# Nanobody design against the Eubacterium callanderi CHC2 zinc finger domain-containing protein

Target sequence: MTTKEKADLIKASLTMRELLGMYGLARNSRHNRIPCPIHDGKDRNFSFTDFGFKCFVCGAEGGLVHFVELYRGLSFEAALEEINGRFRLWEDYPELESVESSRNQHKKDS

Starting nanobody, numbered sequentially rather than by an antibody scheme: EVQLQASGGGLVQAGGSLRLSCAASGSFFGDLILAWYRQSPGKERELVAKSVGGFTYEADSVKGRFTISNDAAKNTVDLQMNSLKPEDTAVYYCNAREGGAYGTSFDGDEVWGQGTQVTVSS

The two are predicted to dock like this:
Amino acid sequence: MTTKEKADLIKASLTMRELLGMYGLARNSRHNRIPCPIHDGKDRNFSFTDFGFKCFVCGAEGGLVHFVELYRGLSFEAALEEINGRFRLWEDYPELESVESSRNQHKKDS
Amino acid sequence: EVQLQASGGGLVQAGGSLRLSCAASGSFFGDLILAWYRQSPGKERELVAKSVGGFTYEADSVKGRFTISNDAAKNTVDLQMNSLKPEDTAVYYCNAREGGAYGTSFDGDEVWGQGTQVTVSS
């Protein structure tokens, strides 16, 4: 799959809340507002929709993939692969003999 | 600028079908993120289905009954609603957002269509 197709699949498959959940964020955000994880703010100035986010203090904004770029300090391609590592959207198992090890790598501990 | 034209709402008996259509027009055909939302009285607007770059999603509450499809040549997204239930009664809204693969805007390029009423009688 191309980089564009991977990004499109992520946007089609996940909401912003689900994405934030992979980092333990937004679990109790009843109005789609949390303290900003990008500038490590304390007030609920990070707002999100189904498709994206904006912090009204630091100005960080973007879509699902861009959040991971900013939060993790990753390139765009690395952010795509980190999201896929959690959600397995474009599953590509080059070797089935290591499936159990790969599954443990993708399991959520909580 | 992007403009949305929604159609297809109406009154239908439970078990029936309706097809909603949302045509997006403007200068950014092919790169739009298109979605259907619905809002029942006294509830928040909820995502029903979306289409991004030929990939589609339907919410769990409607999966298997509703099917989103798009026609890239016409830049439209349709919502085929089958096996309708009274609980599906709502105003349905189409939504478009420019974003393509790298969507970067929170709210500045988002457009809402006018709502279309779907009423499912028992």

Nothing was measured at the bench; all structures and effects on binding are computed predictions.

## CDR2 and the target's N-terminal helix

The first mutant, F55E/Y57F, changed the binder's CDR2, where Phe55 lay against target Met1, Glu5, Asp8 and Leu9, and Tyr57 grazed target Ala12. The modelled interface deteriorated sharply, and the binder could not be placed reliably. A carboxylate beside two target acids was a likely cause, though neither substitution was tested alone.

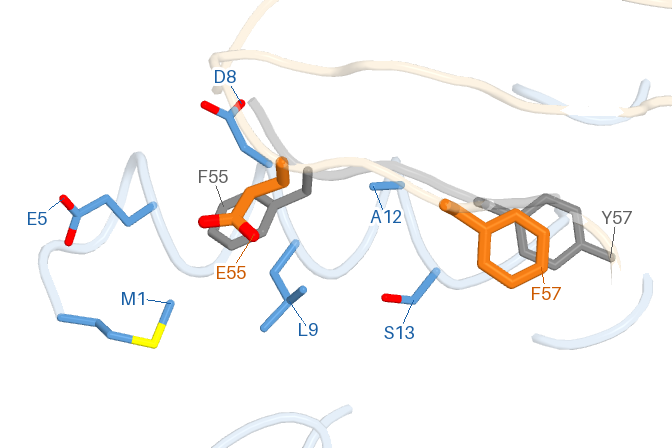
F55E/Y57F near target Glu5, Asp8, Leu9 and Ala12, with old side chains gray, new ones orange and target residues blue. These views use one predicted model apiece and draw its polar contacts as dashes; the text follows the consensus of the predictions, so the two can differ.

In G53H/N95L/G99Q, CDR2 Gly53 had brushed target Asp8; in CDR3, Asn95 had no steady partner and the Gly99 backbone hydrogen-bonded to target Lys11. The modelled interface deteriorated. No dependable pose emerged, perhaps because replacing two glycines restricted the loops.

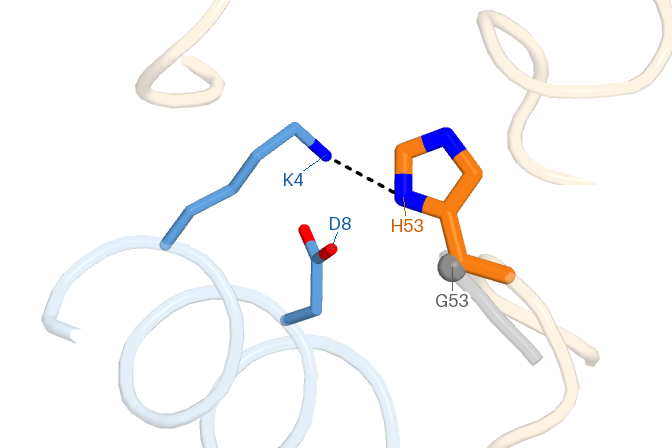
G53H beside target Lys4 and Asp8.

V52I/G103K altered CDR2 Val52, which nestled against target Asp8, Lys11 and Ala12, and CDR3 Gly103, which just reached that same lysine. A large deterioration of the modelled interface followed, leaving the pose uncertain. Isoleucine may have crowded the helix, or the new lysine may have repelled the target's.

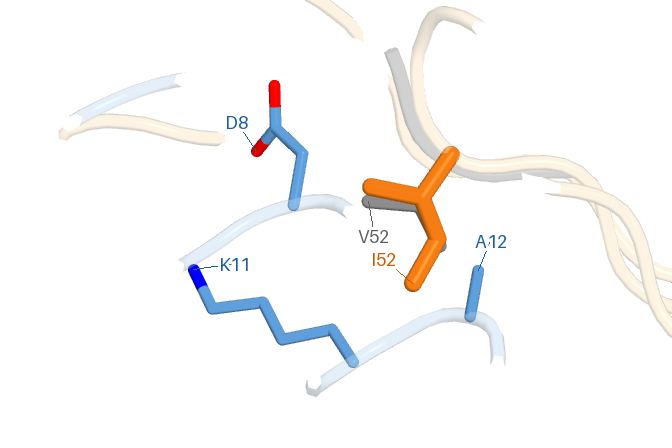
V52I laid onto the earlier pose, with target Asp8, Lys11 and Ala12.

A35R/G53M put long side chains in place of CDR1 Ala35, which had no lasting target contact, and Gly53, at the edge of target Asp8. The modelled interface deteriorated severely. With no trustworthy pose to inspect, crowding at either small residue was only a guess.

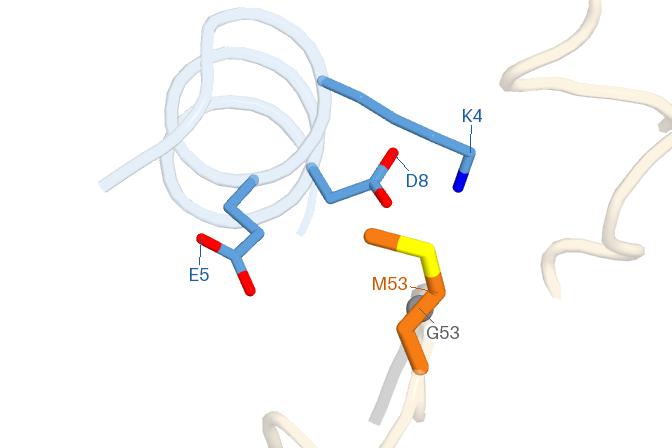
G53M superimposed on the earlier pose, near target Lys4, Glu5 and Asp8.

E58Y/G100P replaced CDR2 Glu58, which did not engage the target, and CDR3 Gly100, whose backbone hydrogen-bonded to target Lys11. The modelled interface deteriorated, so the starting sequence remained the working design. The pose was unresolved; proline's rigid ring may have bent the backbone away from its partner.

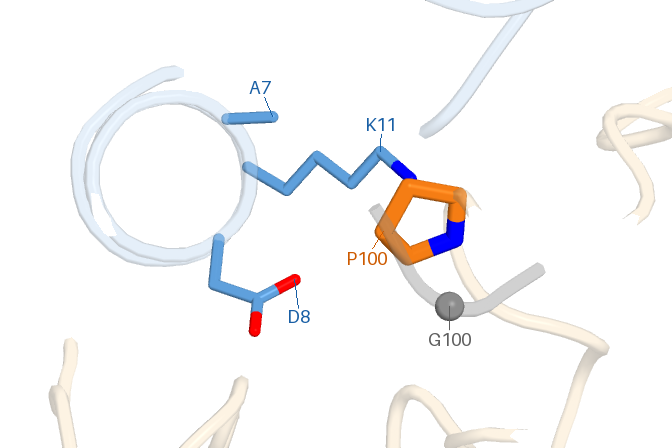
G100P laid onto the earlier pose, with target Ala7, Asp8 and Lys11.

G54R/A101L changed CDR2 Gly54, which had no regular partner, and CDR3 Ala101, which rested on target Lys4. The modelled interface improved greatly, and this mutant became the working design. Arg54 formed salt bridges with target Glu5 and Glu95, Leu101 stayed against target Lys4, and binder Phe55 gained contact with target Tyr93. Bringing a positive charge to an acidic patch was the likeliest benefit, although the leucine's share could not be separated.

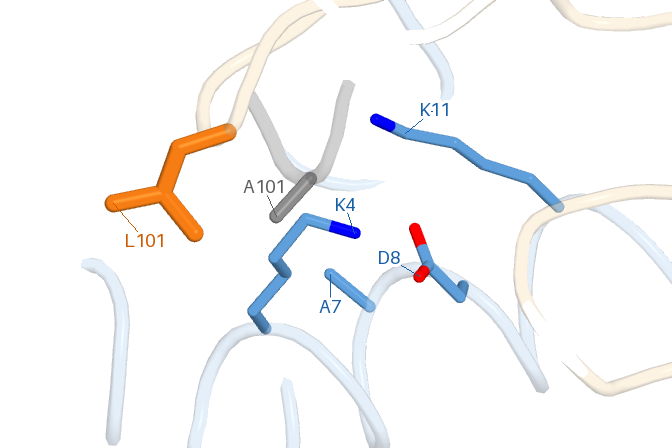
A101L among target Lys4, Ala7, Asp8 and Lys11.

## The acidic patch and the CDR3 contact surface

R54F/Y102L/T104H exchanged the arginine paired with target Glu5 and Glu95, along with two CDR3 residues: Tyr102, which leaned on target Phe76, and Thr104, which skimmed target Phe51, Gly62 and Gly63. The modelled interface deteriorated steeply, with no reliable placement. Phenylalanine cannot form salt bridges, which plausibly explained part of the loss.

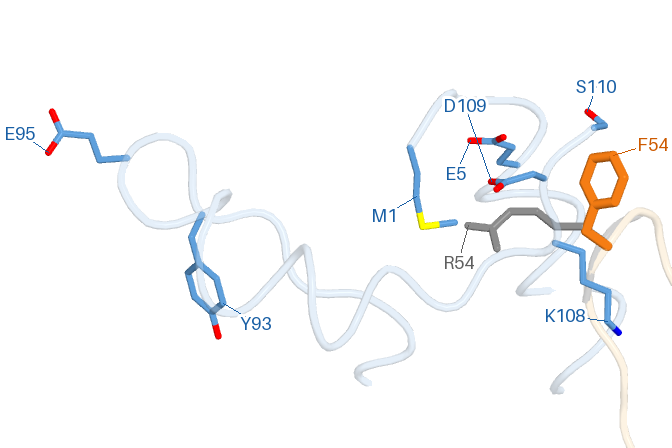
R54F near target Glu5, Tyr93 and Glu95.

Next came D31P/R97N/G100V. CDR1 Asp31 had formed a salt bridge with target Lys4 while lying near the like-charged target Asp8, CDR3 Arg97 had covered target Phe51, and the Gly100 backbone had bonded to target Lys11. The modelled interface deteriorated heavily. The binder shifted, leaving Pro31 and Asn97 without steady contacts and Val100 only grazing target Gly21 and Met22. Binder Lys50, Arg54 and Phe55 lost target Phe51, Glu95 and Tyr93, respectively, suggesting that changes in the other loops had partly unseated CDR2.

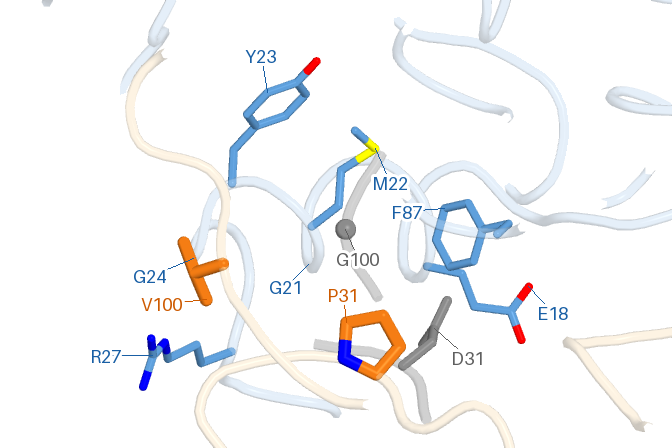
G100V and D31P near target Gly21 and Met22, with the old binder laid onto the new pose.

R97K/L101F/G103A stayed within CDR3, where Arg97 met target Phe51, Leu101 met target Lys4, and Gly103 lightly touched target Lys11 and Gly63. The result was a large deterioration of the modelled interface. Yet Lys97 kept target Phe51, Phe101 reached target Thr3, Lys4 and Phe76, and the backbones of binder Ala103 and Phe106 gained hydrogen bonds to target Gly63 and Glu61, respectively. These contacts did not explain the outcome.

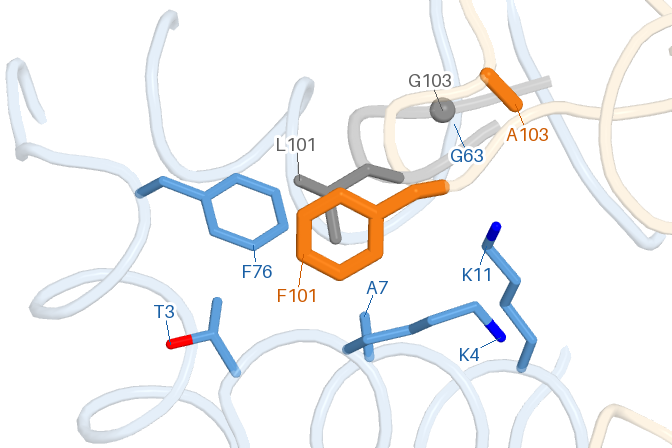
L101F and G103A with target Thr3, Lys4, Gly63 and Phe76.

V52T/G103Y revisited Val52, seated on target Asp8, Lys11 and Ala12, and Gly103, just within reach of target Lys11 and Gly63. The modelled interface deteriorated sharply, and no clear pose remained. Threonine brought a hydroxyl to a site that may prefer hydrocarbon, while tyrosine may have been too bulky for the loop.

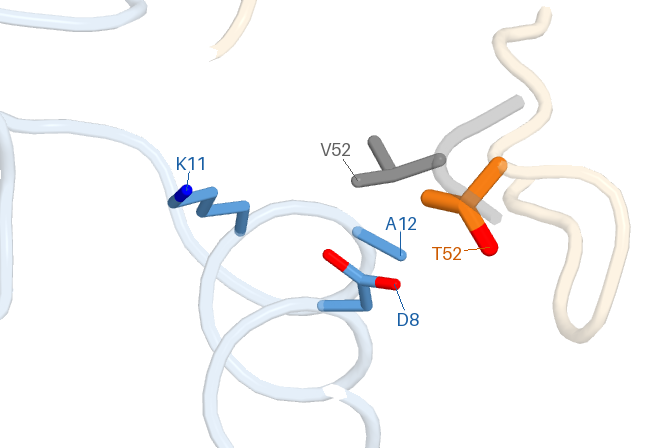
V52T overlaid on the earlier pose, against target Asp8, Lys11 and Ala12.

R54L/Y102W/F106L replaced Arg54, paired with target Glu5 and Glu95; Tyr102, against target Phe76; and CDR3 Phe106, spread across target Ser47 to Thr49 and Gly52 to Lys54. Here the modelled interface deteriorated greatly. Leu54 scarcely reached target Glu5, whereas Leu106 kept most of the strand contacts. Trp102 lay on target His66 and Glu69 and made a main-chain hydrogen bond with target Gly63. The lost salt bridges probably outweighed any gain.

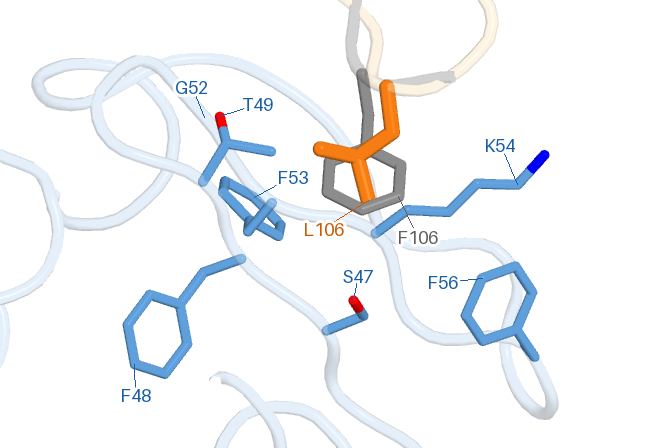
F106L against target Ser47, Phe48, Thr49, Phe53 and Lys54.

In F55E/G103H, Phe55 had been lodged against target Glu5, Asp8, Leu9 and Tyr93, and Gly103 had brushed target Lys11 and Gly63. The modelled interface deteriorated severely, without a credible pose. As in the first mutant, trading a ring for an acid probably cost packing and added repulsion, though the histidine could also have contributed.

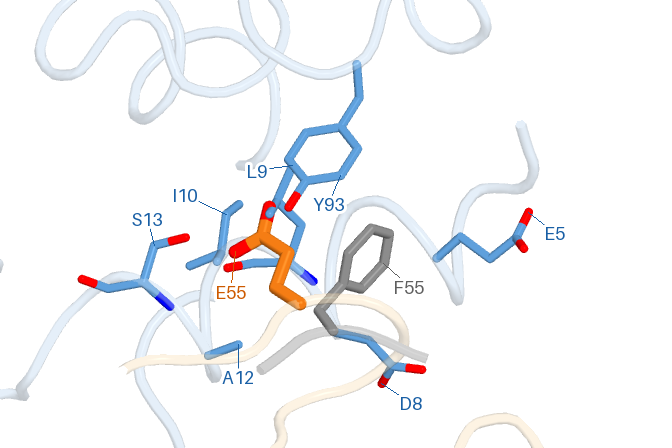
F55E laid onto the earlier pose, with target Glu5, Asp8, Leu9 and Tyr93.

G99N/Y102R/E110Q changed three CDR3 residues, of which only Tyr102, on target Phe76, had a steady contact in the working design. The modelled interface improved, and all three substitutions were carried forward. Asn99 hydrogen-bonded to target Asp8 and Lys11. Arg102 lay along target His66, Glu69 and Phe76, forming a salt bridge with that glutamate and a main-chain hydrogen bond with target Gly63. Binder Leu101 moved from target Lys4 to Phe76, and binder Phe106 picked up target Phe56, while Gln110 remained unengaged. Arginine probably suited the site by offering both a long stalk for packing and a charged tip, but Asn99 may have mattered as much.

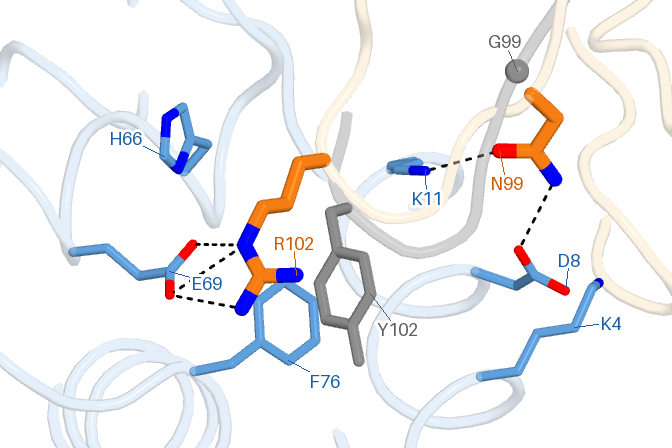
Y102R and G99N with target Asp8, Lys11, His66, Glu69 and Phe76.

## Side chains and backbone along the target's helices

D31S/R54Y removed two charges. Asp31 had paired with target Lys4, close to target Asp8, and Arg54 had bridged target Glu5 and Glu95 while touching target Leu96. The modelled interface deteriorated drastically and the pose became uncertain. Any relief of repulsion between the aspartates apparently failed to offset the missing salt bridges.

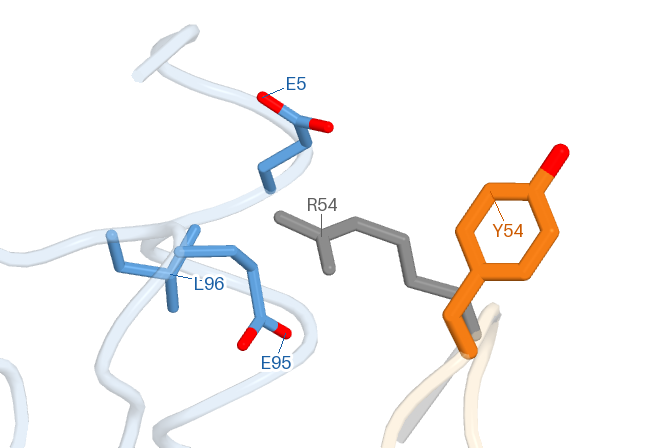
R54Y superimposed on the earlier pose, near target Glu5, Glu95 and Leu96.

Y57K/T104S concerned two peripheral residues, Tyr57 grazing target Ala12 and Thr104 now grazing target Glu61. With this pair the modelled interface improved, giving a new working design. Lys57 hydrogen-bonded to the backbone of target Ser13, and Ser104 had no steady contact. Carbonyls exposed at a helix's C-terminal end suit a lysine, so that bond was a plausible, though not isolated, source of the gain.

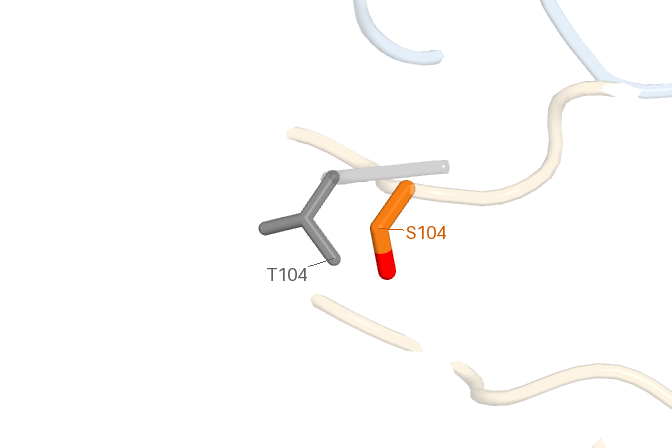
T104S, with no target residue close enough to be drawn.

G53M/F55Y/R97H altered Gly53 at the edge of target Asp8, Phe55 on target Glu5, Asp8, Leu9 and Tyr93, and Arg97 on target Phe51. The modelled interface deteriorated. Met53 settled against target Asp8, and Tyr55 and His97 kept their predecessors' partners, so the contacts offered no clear reason.

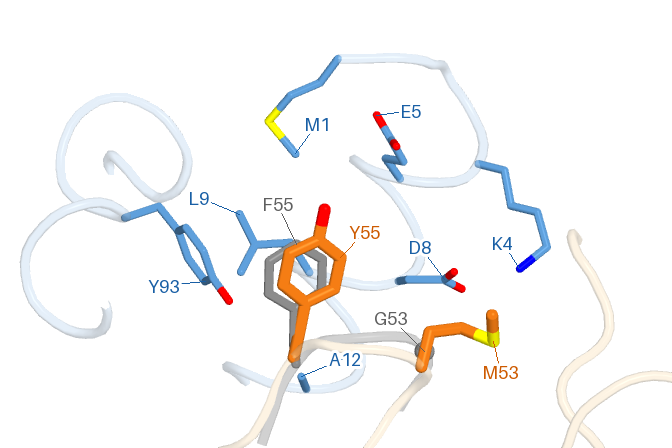
F55Y and G53M beside target Glu5, Asp8, Leu9 and Tyr93.

K50F/V52P/G103A included CDR2 Lys50, which hydrogen-bonded to the backbone of target Lys11, Ala12 and Leu14 and lay against target Ala12 and Phe51. Val52 sat on target Asp8, Lys11 and Ala12, and Gly103 skimmed target Gly62 and Gly63. This mutant's modelled interface deteriorated. Pro52 and Ala103 retained those contacts, but Phe50 packed without hydrogen bonds. Binder Ile33, Tyr37 and Phe55 lost target Phe51, Asp50 and Tyr93, respectively. New packing on target Met1 and Lys4 seemingly could not replace the lysine's hold on the helix end.

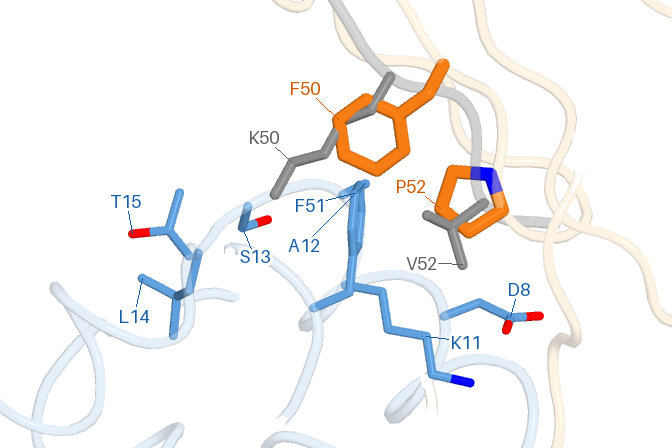
K50F and V52P with target Asp8, Lys11, Ala12, Leu14 and Phe51.

K50E/F55W reversed the charge of that same backbone-bonded lysine and enlarged the ring resting on target Glu5, Asp8, Leu9 and Tyr93. The modelled interface deteriorated sharply, and the binder found no settled position. Glutamate cannot donate hydrogen bonds to carbonyls, a likely cause, and tryptophan may also have fitted poorly.

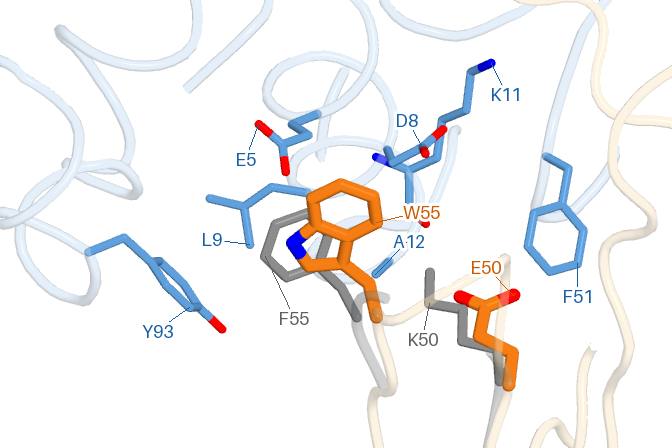
F55W and K50E laid onto the earlier pose, near target Asp8, Lys11, Ala12, Phe51 and Tyr93.

R54Q/L101N placed amides at Arg54, by then salt-bridged only to target Glu5, and Leu101, which touched target Phe76. The modelled interface was essentially unchanged, and the working design was kept. Gln54 hydrogen-bonded to target Glu5. Asn101 retained target Phe76 and bonded to target Glu69 and the backbones of target Gly63 and His66, while binder Arg102 lost its bond to target Gly63 and its packing on target Glu69 and Phe76. The two CDR3 neighbours appeared to trade contacts with little net effect.

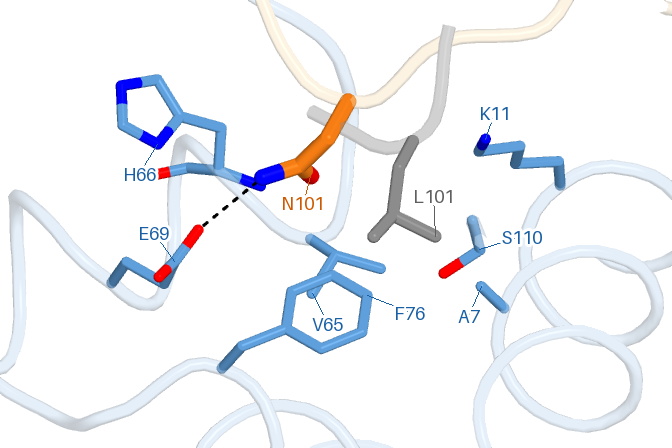
L101N among target His66, Glu69 and Phe76.

## The interface as a whole

The best design carried G54R/Y57K/G99N/A101L/Y102R/T104S/E110Q, and its confidently modelled interface was greatly improved over the start.

Final sequence: EVQLQASGGGLVQAGGSLRLSCAASGSFFGDLILAWYRQSPGKERELVAKSVGRFTKEADSVKGRFTISNDAAKNTVDLQMNSLKPEDTAVYYCNARENGLRGSSFDGDQVWGQGTQVTVSS

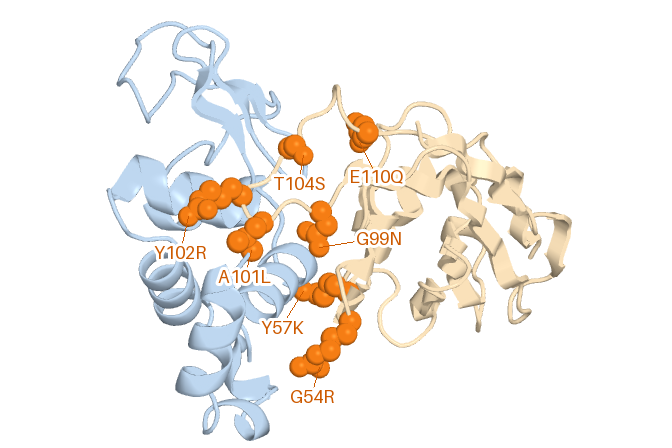
The final complex, with the target pale blue, the binder pale orange and side chains that differ from the start as orange spheres.

Along the target's N-terminal helix, the predictions favor binder lysines at 50 and 57 to bond to the backbone at the helix end, with Val52 and Phe55 packed on its side. Binder position 54 favors a hydrogen-bond donor for target Glu5: arginine, or possibly glutamine, which was tolerated alongside L101N. Binder Asp31 pairs with target Lys4, while binder Asn99 and the Gly100 backbone hold target Lys11.

Elsewhere, the favored binder sets Arg102 against target Glu69 and Phe76, with leucine or perhaps asparagine at 101, and lays Phe106 across the target's strands. Its Ile33, Arg97 and Ser105 surround target Phe51, and its framework Tyr37 bonds to target Asp50.

Because substitutions always came in groups, preferences at single positions remain inferences. The predictions argue against giving the binder an acid at 50 or 55 or a hydrophobic or aromatic residue at 54, and against replacing its Val52, Arg97 or the glycines at 53, 100 and 103.